Designing a minibinder against an ESAT-6-like protein

The binder covers a long, mostly helical surface of an ESAT-6-like protein from Bacillota, where leucines, valines and aromatic rings lie among polar side chains. The binder has 79 residues and meets this surface with two helices.

Target sequence: MAEMQIQADPAKLRKIAGDVGSCHKNLLNNLQSSKSQVDSLKGVWTGEAATTFSSSFQKLLDKCDESLKTVAKLENALYESADSYERNEKAVQNEASKLPKLPNNMMR

Starting binder sequence: MKIIIKIAIKILIKIIDWAIDLFDLLFKVAEPIHDKKERKEAFSVVKKNGSKLSKQFKKLKKLLEELLKEEEKDDDKKS

Modelled complex:
């Protein structure tokens, strides 16, 4: 009966946080590789079109780096939310254990 | 979840959509320009890694939408 009070599942939050963390790690690695590869492309592709592409692509990569900082904060917030739900569930369970037991068929 | 976290998730999803569209656009526009083998090979490496980024952003977007869907479900009953 007490487990019906869990509408937010800490295990589900931690699983999503882990998946977010894995995506974050992979994105960081790929962004670093992409920056290096654009630099290599600039060695063999020059001119006005090359400058426009490299500048636009690097600005996009920089925006992605900023967004990944927000993703890292979100990952931490998800773990904190799961921990908070667990603490709150323990507190509710502790208060419930102070209530009198319900009557049952052993009366009489 | 805090309301600030919910707002941040919505903003992040829009930035991710924008990034995915720009990756696709930049590669489509630049693909026909490369007529030399060295340029083609170097651009192909950039494009391949950009496709990996786009796929990983799509996966991240799905995770964020899952979080938002559960939160909006609860808020819809109170709105």
């Amino acid at each position: 009966m007490a487990e019906m009070q869990i509408q937010a599942d800490p295990a589900k939050l931690r699983k999503i946080a882990g998946d977010v963390g894995s995506c974050h790690k992979n994105l960081l690695n790929n962004l670093q590789s992409s920056k290096s590869q654009v630099d290599s492309l600039k060695g063999v592709w020059t001119g006005e079109a090359a400058t426009t592409f490299s500048s636009s692509f690097q600005k996009l990569l920089d925006k992605c780096d900023e967004s990944l900082k927000t993703v890292a904060k979100l990952e931490n917030a998800l773990y904190e939310s799961a921990d908070s739900y667990e603490r709150n569930e323990k507190a509710v369970q502790n208060e419930a254990s102070k209530l009198p037991k319900l009557p049952n068929n052993m009366m009489r | 979840m805090k309301i600030i976290i919910k707002i941040a998730i919505k903003i992040l999803i829009k930035i991710i959509d924008w990034a995915i569209d720009l990756f696709d656009l930049l590669f489509k526009v630049a693909e026909p320009i490369h007529d030399k083998k060295e340029r083609k090979e170097a651009f192909s490496v950039v494009k391949k890694n950009g496709s990996k980024l786009s796929k990983q952003f799509k996966k991240l977007k799905k995770l964020l939408e899952e979080l938002l869907k559960e939160e909006e479900k609860d808020d819809d009953k109170k709105s």

All structures and binding outcomes here come from computation, and none has been measured. Each mutant is made from and compared with the incumbent, the best design so far. Changes always refer to binder residues.

Mutant 1. What do I9Q and L12D do? In the first helix, I9 rests on target L74, and L12 on target S67, T70 and V71. Result: The mutant ranks far lower. Neither new residue keeps a steady contact. Polar groups, especially a charged aspartate, probably suit this largely nonpolar patch poorly.

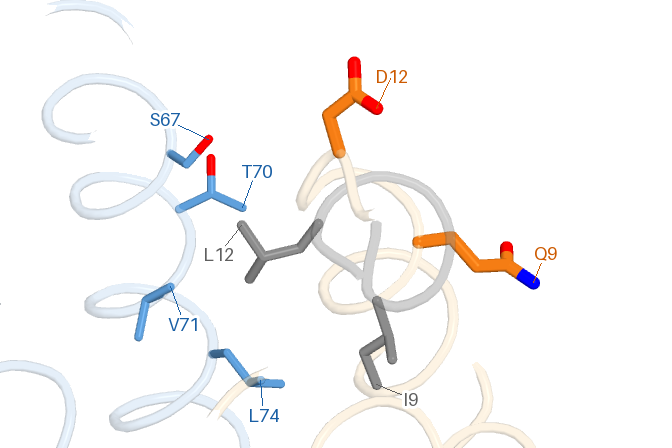
L12D and I9Q beside target S67, T70, V71 and L74, with old side chains gray, new ones orange and target residues blue. In every panel, a dashed line is a polar contact in that particular model; the text counts only contacts that most of the models share.

Mutant 2. How do I5V and E66I fare? I5 grazes target L74 and A77, while E66, in the second helix, lies against target I16. Result: The predicted effect is neutral. V5 only brushes target L74, and I66 only brushes target I16, so the more hydrophobic residue at 66 finds no extra packing.

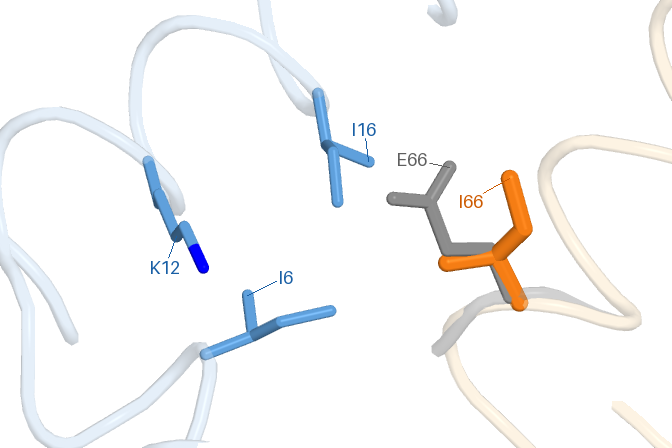
E66I with target I6, K12 and I16.

Mutant 3. What follows from F43K and E66D? F43 sits against target L41 and F53, and E66 against target I16. Result: The pair is predicted to diminish binding sharply. The binder can no longer be placed reliably. Since position 66 tolerates isoleucine, the likelier cause is a charge replacing the ring at hydrophobic position 43, though neither change is tested alone.

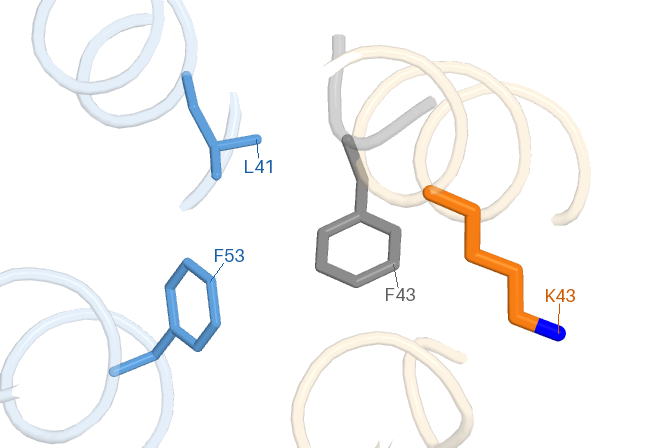
F43K overlaid on the incumbent's pose, with target L41 and F53.

Mutant 4. What happens with V29M and L53M? V29 has no steady target contact, and L53 meets target N30 and L31. Result: This mutant outperforms the incumbent in silico and replaces it, so both changes carry forward. M53 keeps the old contacts and also reaches target L27 and L61, although binder F23 loses the latter. M29 stays off the target. A longer, flexible side chain plausibly fits better among these leucines, but M29 could contribute indirectly.

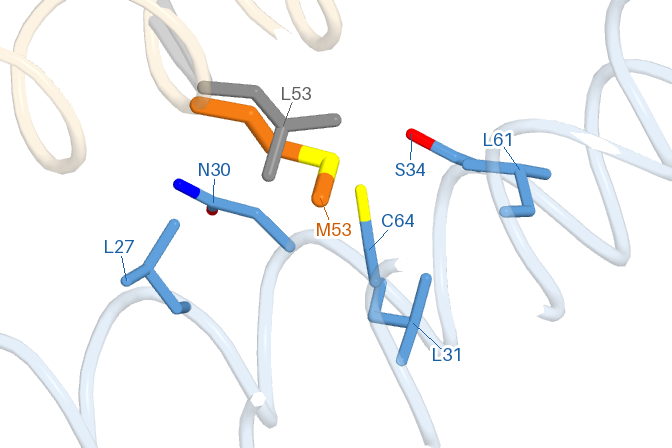
L53M with target L27, N30, L31, S34, L61 and C64.

Mutant 5. How do L12S and H34K compare? L12 covers target T70 and V71, and H34, in the loop between the helices, leans on target W45. Result: The predicted effect is strongly negative. S12 merely skims target T70 and L74, and K34 has no lasting contact. Lost hydrophobic bulk at 12, lost ring packing at 34, or both may be responsible.

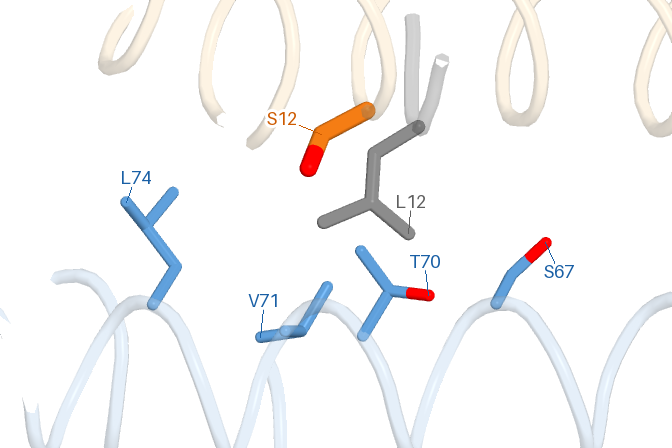
L12S with target S67, T70, V71 and L74.

Mutant 6. What comes of I33Q and E71Q? I33 lies against target W45, and E71 grazes target Q7. Result: The mutant ranks about level. Q33 lightly touches target W45 and A49, Q71 has no steady partner, and binder R39 loses its hydrogen bond to the backbone of target V44. These peripheral contacts appear dispensable.

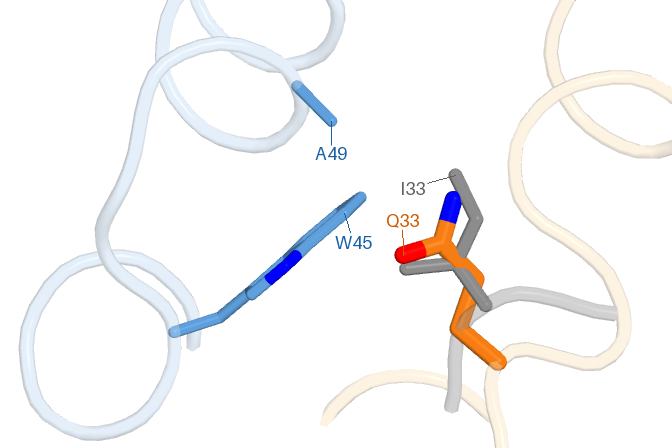
I33Q with target W45 and A49.

Mutant 7. What do N49S and L64W bring? N49 hydrogen-bonds to target S34 and the backbone of target N30, and also touches target Q37. L64 brushes target L74. Result: The mutant underperforms badly in silico. S49 touches target S34 but trades the old hydrogen bonds for one to target Q37, while W64 presses on target V20, L74 and L78. Serine may be too short to bridge the polar patch, or tryptophan too bulky for its site.

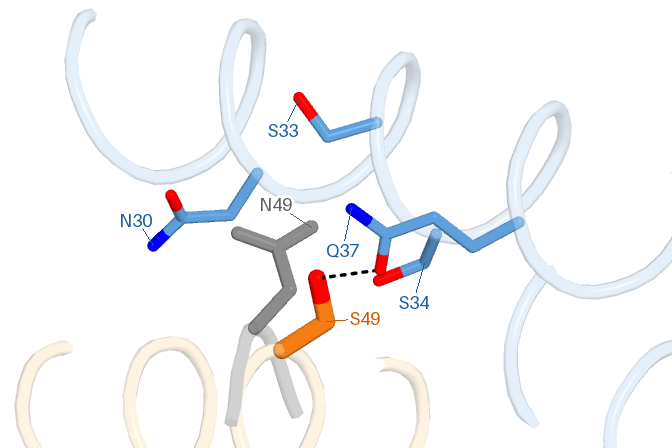
N49S with target N30, S33, S34 and Q37.

Mutant 8. What is the effect of F27Y and K47Q? F27 nestles against target F53 and F57, whereas K47 has no steady contact. Result: A large drop in rank follows. Neither new residue engages the target, and binder V46 loses target V38 and L41. The tyrosine hydroxyl is the likelier cause, since burying it among phenylalanines would leave it without a hydrogen-bond partner.

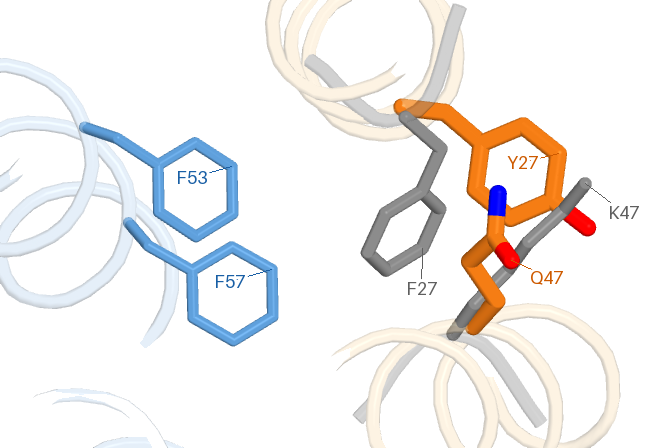
F27Y and K47Q with target F53 and F57.

Mutant 9. Where do A19H and L22Q lead? In the first helix, A19 just reaches target L60 and C64, and L22 rests on target L60. Result: The changes are predicted to boost binding, and both carry forward in the new incumbent. H19 fits against target K63 and C64 and hydrogen-bonds to target S67, while Q22 keeps the contact with target L60. Histidine probably fills space that alanine leaves open, though its share of the gain is not isolated.

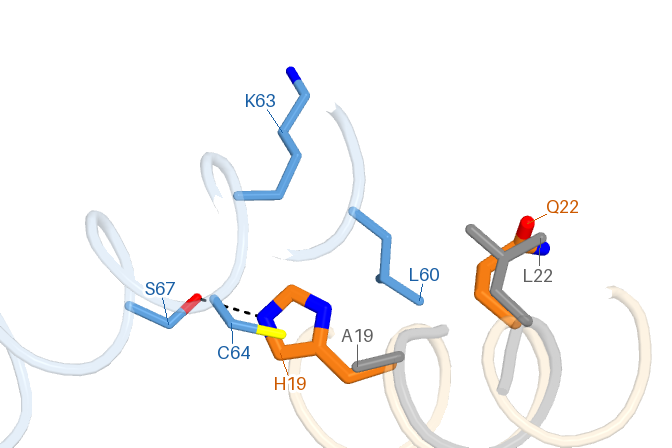
A19H and L22Q with target L60, K63, C64 and S67.

Mutant 10. How do L12T and N49H perform? L12 covers target T70 and V71, and N49 hydrogen-bonds to target N30 and S34. Result: The mutant ranks lower. T12 touches target L74 instead, and H49 lies against target S33, S34 and Q37 without hydrogen bonds. Either loss could matter, as both echo earlier substitutions at these positions.

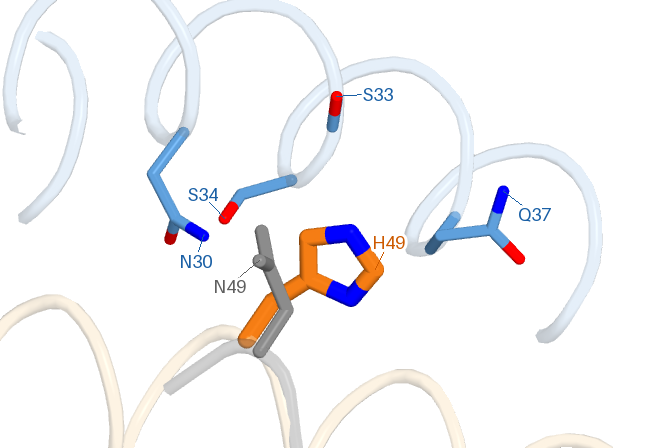
N49H with target N30, S33, S34 and Q37.

Mutant 11. What about A8L and V45F? A8 has no steady contact, and V45 meets target Q37. Result: Predicted binding is essentially unchanged, and the incumbent stays. L8 reaches target T70 and L74, and F45 remains on target Q37. The contacts do not explain why the added packing brings no gain.

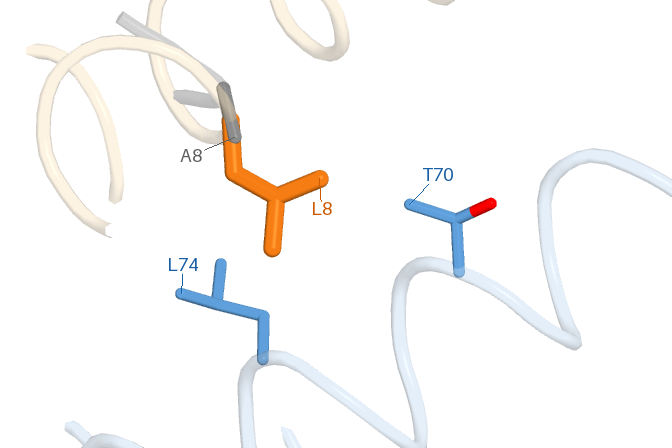
A8L with target T70 and L74.

Mutant 12. What do F57Y and L60W do? In the second helix, binder F57 sits on target L27 and C64, and binder L60 on target V20, C23 and V71. Result: Predicted binding is greatly diminished. No trustworthy placement of the binder emerges. This hydrophobic stretch may have no room for an added hydroxyl, a large indole ring, or both.

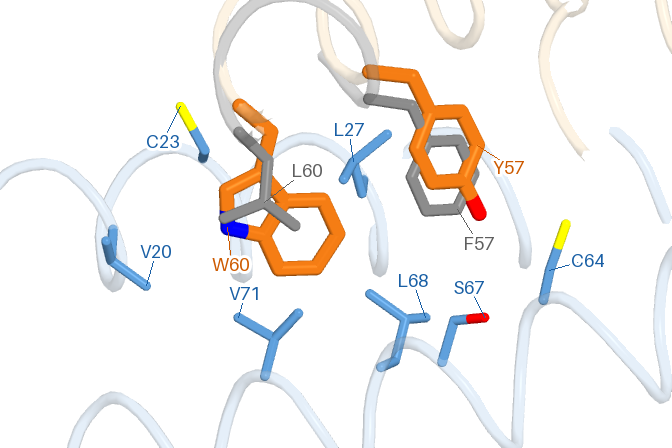
L60W and F57Y with target V20, C23, L27, C64, S67, L68 and V71.

Mutant 13. How does V45F fare alongside K77A? V45 touches target Q37, while K77, in the tail, has no steady contact. Result: It performs on a par with the incumbent in silico. F45 again meets target Q37, and A77 stays clear of the target. Position 45 seems to accept bulk without profiting from it.

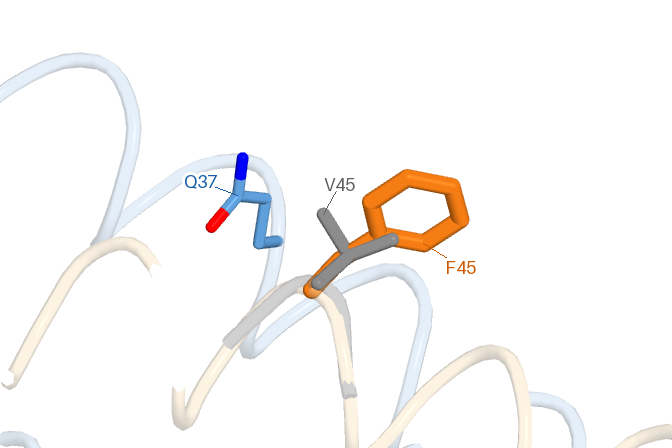
V45F with target Q37.

Mutant 14. What happens with I5Q and I11E? I5 skims target L74, A77 and S81, and I11 has no regular partner. Result: The rank hardly moves. Neither new residue holds a target contact, which suggests that these positions lie outside the main interface and can be polar.

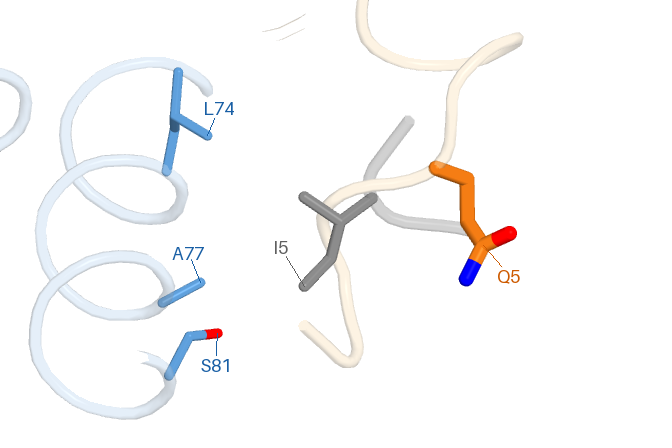
I5Q with target L74, A77 and S81.

Mutant 15. What follows from I5F and L67Y? I5 grazes target L74, A77 and S81, while L67 lies on target I16 and L78. Result: The predicted effect is negligible. F5 settles on target L74, A77 and L78. Y67 adds target L13 and hydrogen-bonds to target S81 and the backbone of target L78. This end apparently has room for rings, but why the new contacts bring no advantage is unclear.

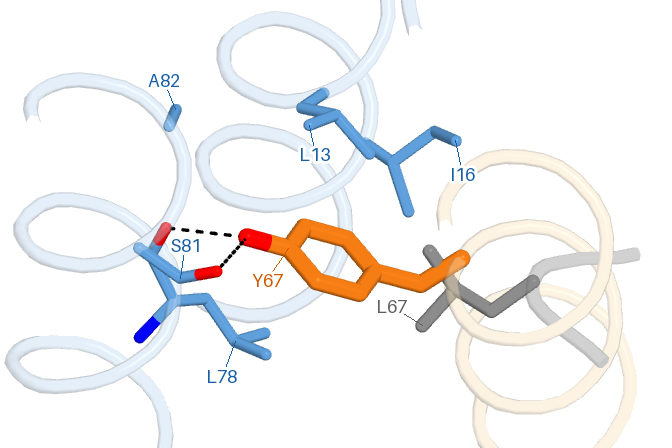
L67Y with target L13, I16, L78, S81 and A82.

Mutant 16. How do R39K and E71G compare? R39 leans on target W45, and E71 has no steady contact. Result: The mutant ranks about the same. K39 keeps the contact with target W45, and G71 brushes target I6 and Q7. Either long, basic side chain seems able to lie against the tryptophan.

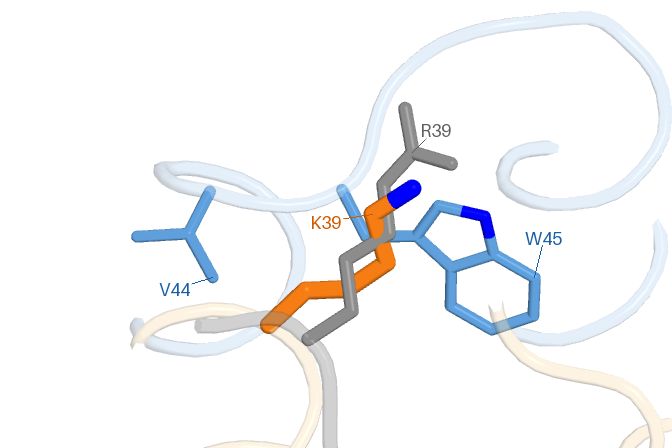
R39K with target V44 and W45.

Mutant 17. What comes of E70Q and E71A? E70 forms a salt bridge with target K12, while E71 lacks a steady partner. Result: Little changes in silico. Q70 still touches target K12 without the salt bridge, and A71 makes no lasting contact. The charge pair probably adds little, as is common near solvent.

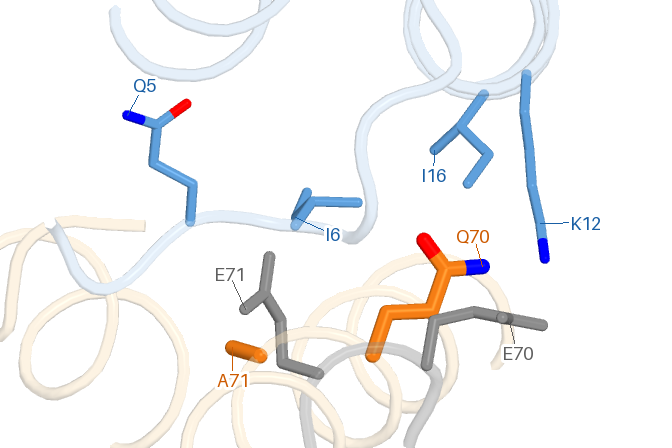
E70Q and E71A with target Q5, I6, K12 and I16.

The best design overall is mutant 9, which carries A19H, L22Q, V29M and L53M. It ranks higher than the start, and its interface is predicted with confidence.

Final binder sequence: MKIIIKIAIKILIKIIDWHIDQFDLLFKMAEPIHDKKERKEAFSVVKKNGSKMSKQFKKLKKLLEELLKEEEKDDDKKS

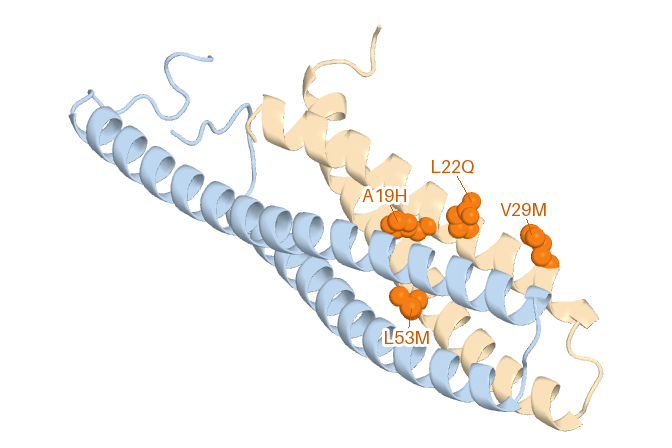
The final complex, with the target pale blue, the binder pale orange and side chains that differ from the start as orange spheres.

The predictions favor a closely fitted hydrophobic core, though paired changes make each position's role an inference. Keep binder F27 and F43 against target F53 and its neighbors, binder F57 and L60 along target V20, C23, L27 and C64, and binder I9 and L12 on target T70, V71 and L74. Binder F23, L26 and V46 also line this core but are untested.

The favored designs place flexible methionine at binder 53 among the target's leucines, and polar residues where they can hydrogen-bond: histidine at 19 for target S67, and asparagine at 49 for target N30 and S34. Avoid charges, hydroxyls and oversized rings in the core. Binder positions 5, 8, 11, 33, 39, 45, 67, 70, 71 and 77 tolerate the substitutions tried, but extra contacts there bring no predicted gain.